Reading an antibody interface, one substitution at a time

One arginine on a helix of the target stands out at this site: its positive charge is paired with an acidic side chain from the antibody's heavy chain. Around it lie more basic residues and a few small, nonpolar ones. The target is the glycerol operon regulatory protein from Micrococcaceae, and the sequence used here may be one domain of it.

Target sequence: MTEPRRSSVQSVERALALIEVVASRGGAATLSELSSVTDLPAATVHRLLRTLITSGYLVQMQDRRYGLSDKLVPIGDAAARRNRL

The binder is an antibody Fv, one heavy-chain and one light-chain variable domain, each numbered sequentially from its first residue.

Starting design: VH: EVQLVESGGGLVQPGGSLRLSCVASGLTFDDYVVSWVRQAPGKGLEWVSAIIDDADVIYYSDSVKGRFTISRDSSMNTLYLQMDSLRVEDTAVYFCARAGDDYVGDDGDGTDAFAYWGQGTLVTVSS VL: QSVVTQPPSVSAAPGQKVTISCSGGSFSNPNYDVSWYQQLPGTAPKLLIYDDNKRPSGIPDRFSGSKSGTSATLDITGLQTGDEADYYCGTAKGNTLAWVFGGGTKLTVL

Here is the predicted structure of the unmutated complex.
Amino acid sequence: MTEPRRSSVQSVERALALIEVVASRGGAATLSELSSVTDLPAATVHRLLRTLITSGYLVQMQDRRYGLSDKLVPIGDAAARRNRL
Amino acid sequence: EVQLVESGGGLVQPGGSLRLSCVASGLTFDDYVVSWVRQAPGKGLEWVSAIIDDADVIYYSDSVKGRFTISRDSSMNTLYLQMDSLRVEDTAVYFCARAGDDYVGDDGDGTDAFAYWGQGTLVTVSS
Amino acid sequence: QSVVTQPPSVSAAPGQKVTISCSGGSFSNPNYDVSWYQQLPGTAPKLLIYDDNKRPSGIPDRFSGSKSGTSATLDITGLQTGDEADYYCGTAKGNTLAWVFGGGTKLTVL
């Protein structure tokens, strides 16, 4: 038995989407906001957020919202430098 | 050994209250979805309530909203269900269940599915 | 949408194959994975299948799951008398922590 084939890894797509949603909301969001925007079960979003925190891309703030990590600044700067070539 | 142990069930009259507890050993409730699931005698499984404590998120089924309160004590690795205004239709075995961790299967990713279950505690609401 | 439907019972002889069906409107959405649970008489449920078709460690490969459209199935091959149990499918309900289970299917091994 096999699932329908996909050309991408779903958890990677979902994790990247979470980063983008946090960014579009001014750099911080709650679990409930992220679940609603992505239309994913809250448990699924929570597991992905824990991985993003462990890998250093997000932080959990004192008020329990999820915020962008400073790790993203040099990544964005590198991308911006490439575009000026 | 991994165990979830529910307690606090018993016989109560309609309109009464009970508090259920679920103590985990060999696994943690921290960072996981933890739920109460009930089963009326001879009936199927019904999800009741869930909590993610670290995200401060709680949900209830429509059948219990306003009457039941889920909570946790992380220092004691314990999940609670405060049941108020009990009705005859709340008669059931109440199970504590937790979502799967990254060791449930081979992929290391965990799951939302209920990977760990207690043996249940019986609540009987009867005159 | 929040309704998940299972047949109330199925039966087959030892050594045979049985298929237990489960239908739900949300199953066609790839964000909603189906899981399956076995409940032996007088015991707690046990996770058999998660994420539509994956087995937890310790579940033999004669149990398999699949999902297509609004339908999910649990296949059990090489039936044993010890497989006689109630079987439930379940899925998340919306983008919350809520869950919905099917009504359960009683498997009888004749």

The arginine is the target's R47, and its partner is heavy-chain D112, which also hydrogen-bonds to the target's T44. Nearby, heavy-chain D31 forms a salt bridge with the target's R50, and heavy-chain I52 rests on the target's H46. On the other side, light-chain N31 bonds to the target's R14, and light-chain L97 covers the target's A42 and A43.

Every structure here is a computer model, and each verdict on binding is read from such models and how their interfaces score, not from an experiment. Each mutant is compared with the incumbent, the best design so far, which at first is the starting design.

What happens with D to G at position 54 of the heavy chain, in CDR-H2?

Result: the mutant comes out level with the incumbent in the prediction, so the incumbent stays. D54 bonds to the target's H46 and, through its backbone, to Q60. G54 has no side chain to offer and keeps only a backbone bond, now to R64. Heavy-chain D31 picks up a bond to H46, which may offset the loss.

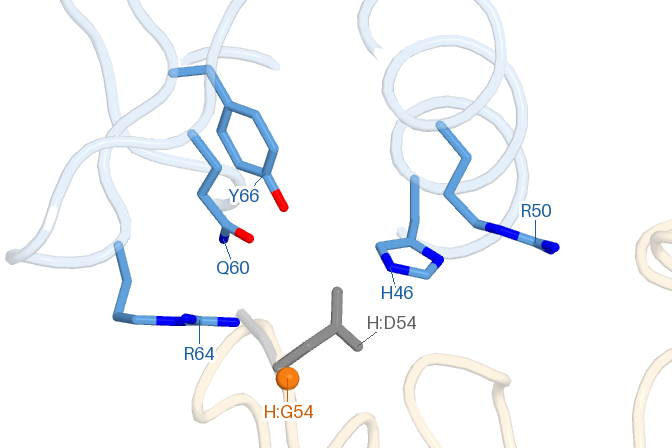
Heavy-chain D to G at position 54, old side chain gray and new residue orange, with the target's H46, R50, Q60, R64 and Y66 in blue. The close-ups each come from a single predicted structure, whose polar contacts are dashed; the text goes by what most predictions agree on, which may be fewer bonds.

What does D to E at position 51 of the light chain, in CDR-L2, do?

Result: no real difference; the mutant comes out even with the incumbent, which is kept. D51 has no steady contact with the target, and the longer E51 only grazes R47. A touch that slight probably adds little.

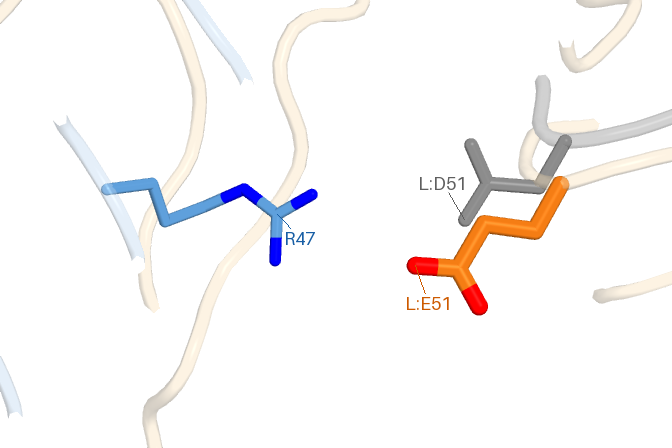
Light-chain D to E at position 51, with the target's R47.

Now take two substitutions together: D to E at heavy-chain position 112, in CDR-H3, and N to R at light-chain position 31, in CDR-L1. How does the mutant fare?

Result: it comes out behind in the prediction, and the incumbent stands. D112 holds R47 and T44, while N31 bonds to R14 and the backbone of D39. Neither new side chain is placed reliably in the model. R31 would bring positive charge towards the target's R14, which may contribute, but the pair cannot be separated.

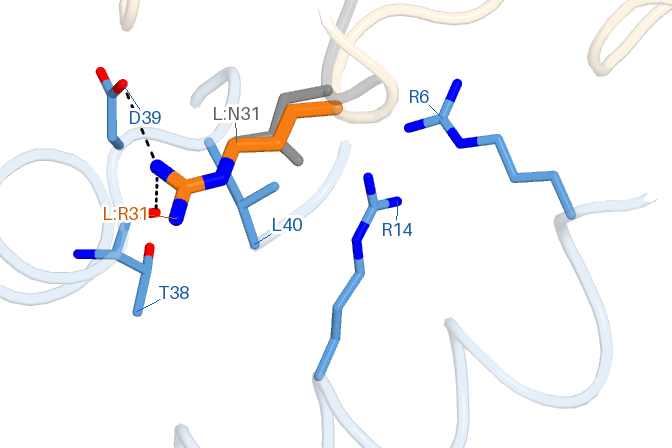
Light-chain N to R at position 31, with the target's R6, R14, T38, D39 and L40.

How about A to P at position 55, in CDR-H2, with D to M at position 112, both in the heavy chain?

Result: behind the incumbent again in the prediction, so neither substitution is carried forward. A55 rests on the target's L31, and D112 is the partner of R47 and T44. The model gives no dependable position for P55 or M112, so the contacts do not show which one matters.

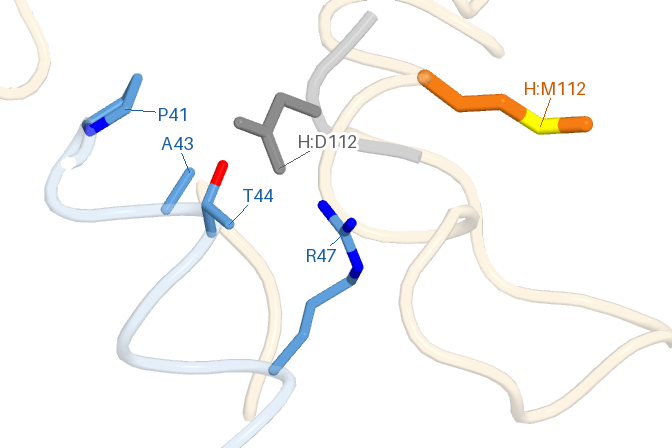
Heavy-chain D to M at position 112, laid onto the earlier design's pose, with the target's P41, A43, T44 and R47.

And Y to H at position 32, in CDR-L1, with L to R at position 97, in CDR-L3, both in the light chain?

Result: the incumbent keeps its place, as this mutant comes out behind it in the prediction. Y32 has only a faint contact with D39, whereas L97 covers the target's A42 and A43. The new side chains are not modelled with confidence. Putting a charge where a nonpolar side chain meets two alanines may be costly, though H32 could share the blame.

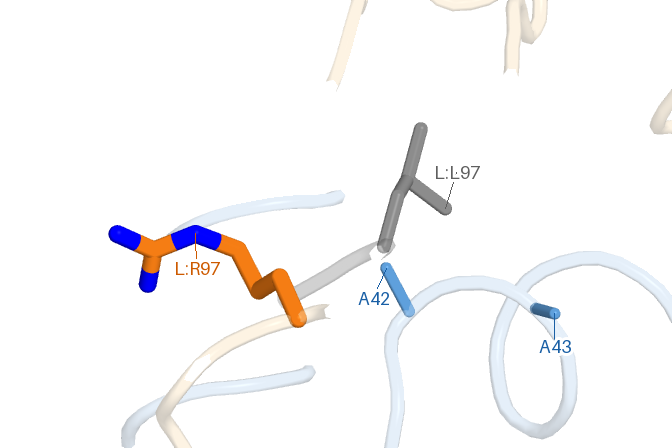
Light-chain L to R at position 97, with the target's A42 and A43.

What if heavy-chain position 54 goes from D to H instead?

Result: the mutant comes out neither ahead nor behind, and the incumbent remains. H54 gives up the bond to H46 and merely brushes Q60, and the salt bridge between heavy-chain D31 and R50 disappears from the model. With G54 also level, the side chain at this position seems to matter little to the prediction.

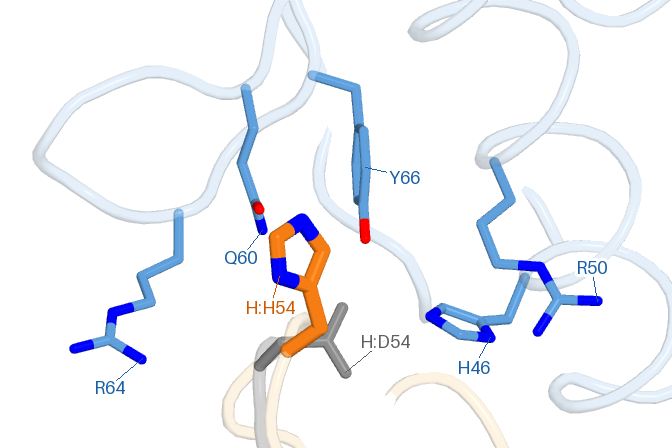
Heavy-chain D to H at position 54, with the target's H46, R50, Q60, R64 and Y66.

What follows from D to N at position 56 of the heavy chain, in CDR-H2?

Result: about even with the incumbent, which is retained. D56 lies against the target's R64, and N56 does the same. The two side chains are similar in size, so the contact can survive the loss of charge.

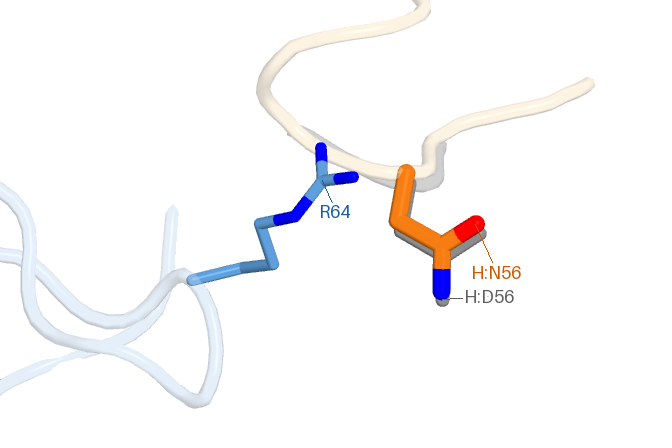
Heavy-chain D to N at position 56, with the target's R64.

Consider D to R at position 51 and N to Y at position 53, both in the light chain's CDR-L2. Where does this mutant land?

Result: level in the prediction, with no change of incumbent. Neither original residue has a steady contact. R51 just reaches Q10 and Y53 just reaches P4, while the backbone of light-chain P30 gains a bond to R14. Such light contacts probably count for little.

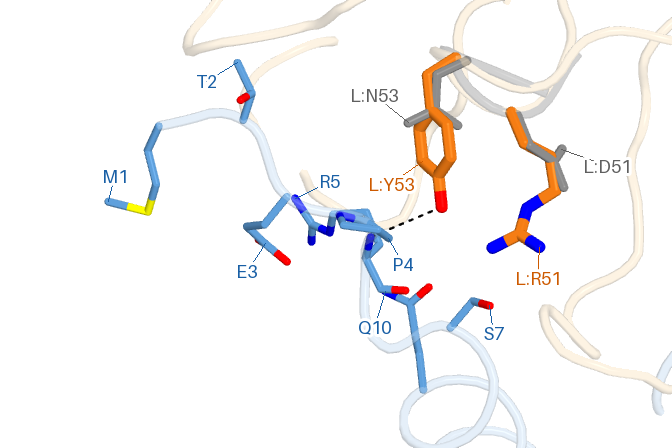
Light-chain N to Y at position 53 and D to R at position 51, with the target's M1, T2, E3, P4, R5, S7 and Q10.

What does D to S at heavy-chain position 112 do, joined by N to H at light-chain position 53?

Result: the mutant comes out on a par with the incumbent, which stays. This is surprising from the contacts: S112 keeps only a light touch on A43 and T44, without the salt bridge to R47, and H53 reaches nothing steadily. Heavy-chain D31 swaps its salt bridge with R50 for a backbone bond, and heavy-chain Y32 now lies against R50, which may compensate in part.

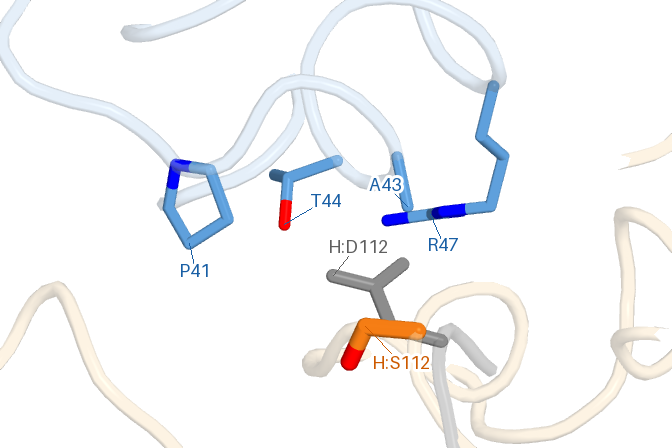
Heavy-chain D to S at position 112, with the target's P41, A43, T44 and R47.

How does D to Y at position 109 of the heavy chain, in CDR-H3, compare?

Result: no clear gain or loss in the prediction, and the incumbent is unchanged. D109 reaches R47 through its backbone. Y109 also bonds to R47 and lies against it, yet this larger contact does not lift the mutant, and the contacts do not say why.

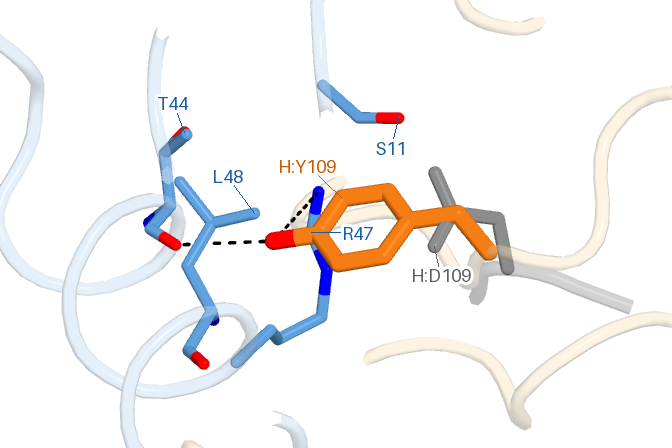
Heavy-chain D to Y at position 109, with the target's S11, T44, R47 and L48.

What about I to E at position 52 of the heavy chain, in CDR-H2?

Result: this mutant comes out behind in the prediction, and the incumbent holds. I52 rests on the target's H46, while E52 has no reliable position in the model. Replacing a nonpolar side chain with a charged one probably sacrifices that packing.

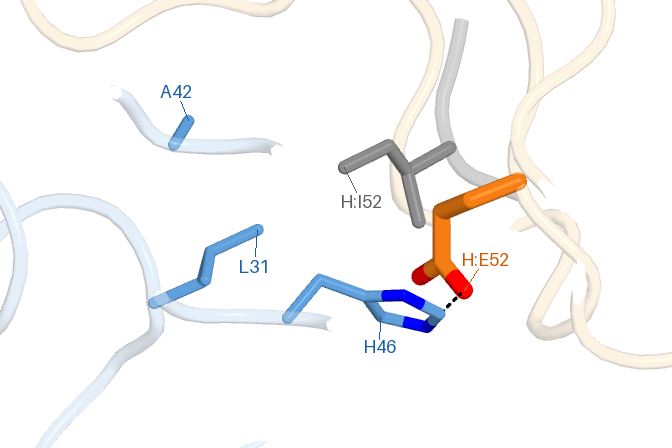
Heavy-chain I to E at position 52, with the target's L31, A42 and H46.

Two substitutions in CDR-H3 of the heavy chain come next: A to R at position 99 and Y to D at position 103. What is their effect?

Result: the mutant comes out ahead in the prediction and becomes the incumbent, so R99 and D103 are carried forward. Neither original residue has a steady contact. R99 only skims A43, and D103 still reaches nothing, so the contacts do not explain the gain, nor which substitution brings it.

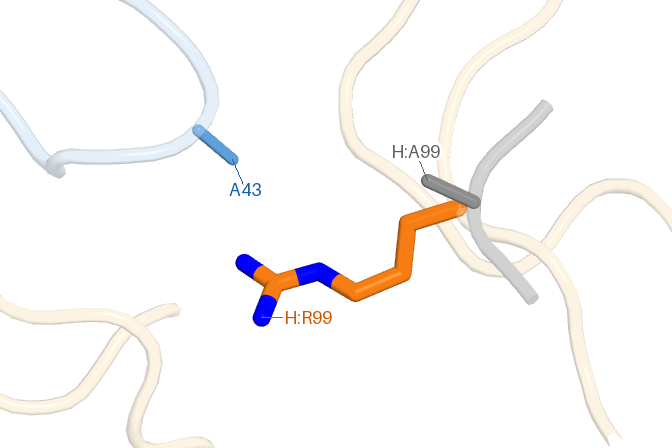
Heavy-chain A to R at position 99, with the target's A43.

With those two in place, what do Y to F at position 59, in CDR-H2, and D to N at position 112 do, both in the heavy chain?

Result: behind the incumbent in the prediction, so both are dropped. F59 loses a faint contact with S32. N112 still touches A43 and bonds to T44 and R47, but has no charge for a salt bridge. That loss is not a sufficient explanation, since the mutant with S112 also lacked the salt bridge and came out level.

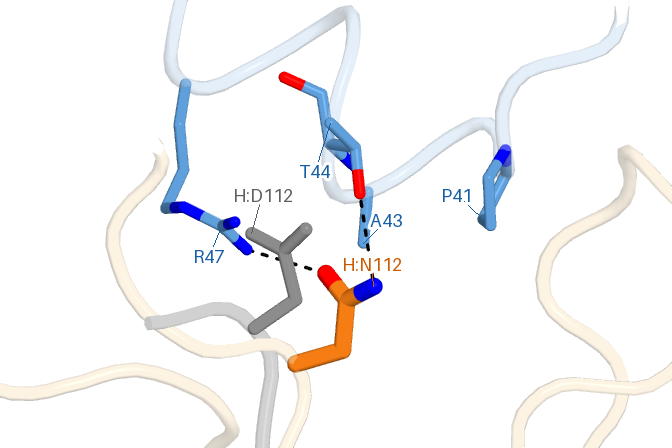
Heavy-chain D to N at position 112, with the target's P41, A43, T44 and R47.

Turn to the light chain: N to S at position 29, in CDR-L1, and N to T at position 95, in CDR-L3. What changes?

Result: the prediction puts this mutant ahead, and S29 and T95 join the incumbent. N29 had a bond to the target's D39, which S29 loses. N95 rested on S35 alone, while T95 spreads over S35, D39 and L40 and pairs backbone to backbone with A42. The broader contact at 95 may outweigh the lost bond, though the two were not tested apart.

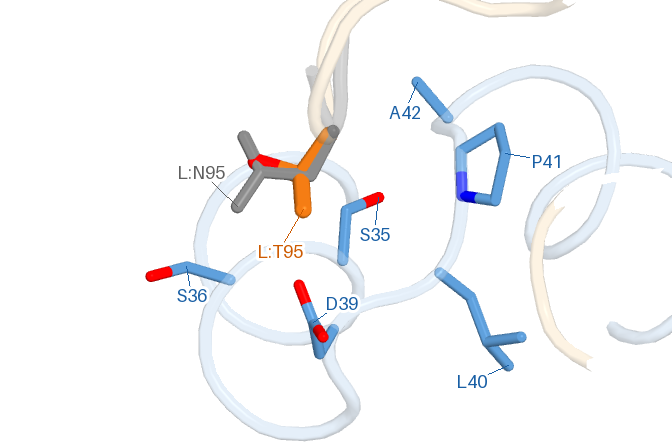
Light-chain N to T at position 95, with the target's S35, S36, D39, L40, P41 and A42.

What of Y to D at heavy-chain position 59 with A to M at light-chain position 92, in CDR-L3?

Result: the mutant comes out far behind in the prediction, and the incumbent is kept. D59 loses the faint contact with S32, while M92 still lies against P41, as A92 did. Heavy-chain D112 loses its bond to the backbone of T44, and light-chain T95 loses L40. These modest changes do not fully explain so large a drop, and the culprit stays unknown.

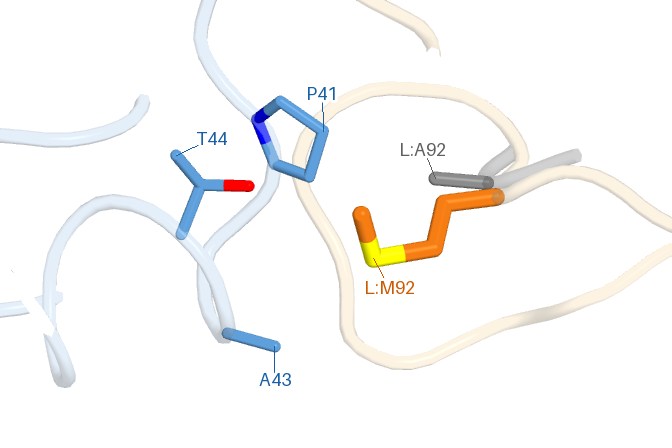
Light-chain A to M at position 92, with the target's P41, A43 and T44.

What does Y to E at position 32 of the heavy chain, in CDR-H1, do on its own?

Result: ahead in the prediction, so E32 enters the incumbent. Y32 had no steady contact in that design, whereas E32 forms a salt bridge with the target's R50. Opposite charges meeting here probably help. Heavy-chain D31 also gains a bond to H46, and heavy-chain Y59 one to S32.

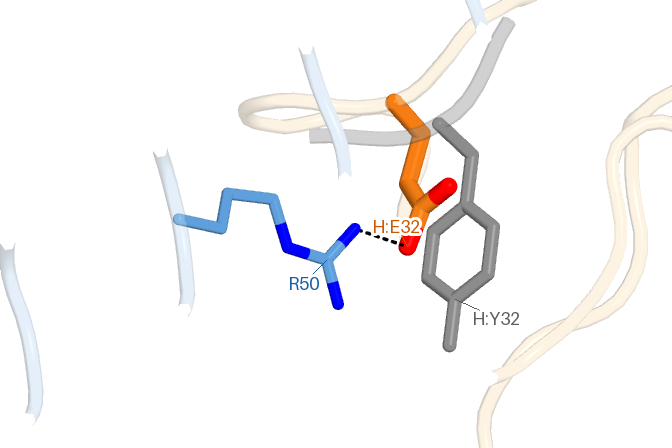
Heavy-chain Y to E at position 32, with the target's R50.

And D to A at heavy-chain position 109 with T to G at light-chain position 95?

Result: this mutant comes out behind in the prediction, and neither substitution is kept. A109 retains the backbone bond to R47. G95 keeps its backbone bond to S35 but loses the packing on S35, S36, D39 and L40 and the backbone pairing with A42. The lost side chain at 95 is the likelier cause, though the pair leaves doubt.

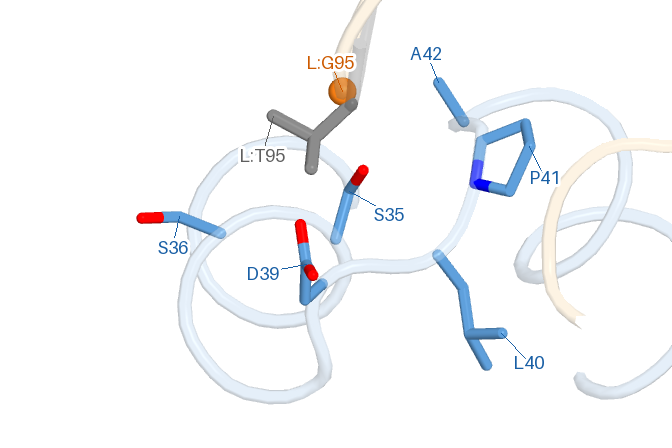
Light-chain T to G at position 95, with the target's S35, S36, D39, L40, P41 and A42.

The last incumbent is the overall best. It differs from the starting design by E32, R99 and D103 in the heavy chain and S29 and T95 in the light chain, and it comes out far ahead of the start in the prediction.

Final design: VH: EVQLVESGGGLVQPGGSLRLSCVASGLTFDDEVVSWVRQAPGKGLEWVSAIIDDADVIYYSDSVKGRFTISRDSSMNTLYLQMDSLRVEDTAVYFCARRGDDDVGDDGDGTDAFAYWGQGTLVTVSS VL: QSVVTQPPSVSAAPGQKVTISCSGGSFSSPNYDVSWYQQLPGTAPKLLIYDDNKRPSGIPDRFSGSKSGTSATLDITGLQTGDEADYYCGTAKGTTLAWVFGGGTKLTVL

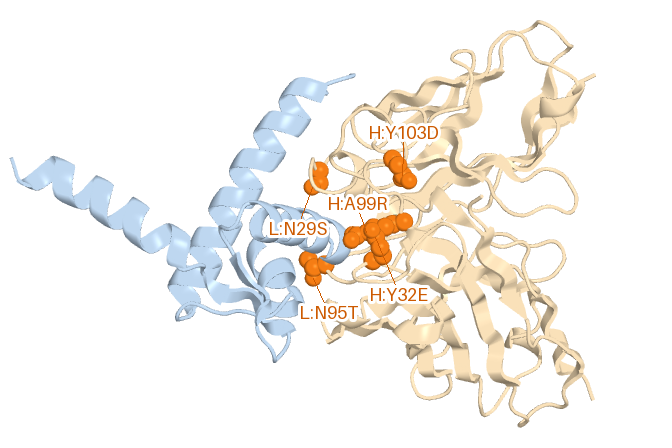
The whole final complex, target pale blue and binder pale orange, with the side chains that differ from the start as orange spheres.

What does this target want from a binder? The predictions favor acidic heavy-chain side chains facing its arginines. The clearest case is E32 against R50, tested alone. D112, against R47 and T44, is best left as it is: E, M and N there came out behind, each with a partner substitution, although S came out level. Heavy-chain position 52 calls for a nonpolar side chain over H46, and a charge there is to be avoided.

On the light chain, the predictions favor T95 for its broad contact, a small polar N31 near R14 and D39, and a nonpolar L97 over the alanines; arginine at 31 or 97 looks unwise. All three lessons rest on paired substitutions. So does the case for keeping heavy-chain A55 and Y59 and light-chain A92. R99 came in with a favorable pair and, in the final model, bonds to H46 and the backbone of A43, but it also sits near the like charges of R47 and R50, so it is no license to add more positive charge. Heavy-chain positions 54 and 56 and light-chain position 51 tolerate the changes tried, as does heavy-chain 109 when changed to Y, and they look like poor places to seek large gains.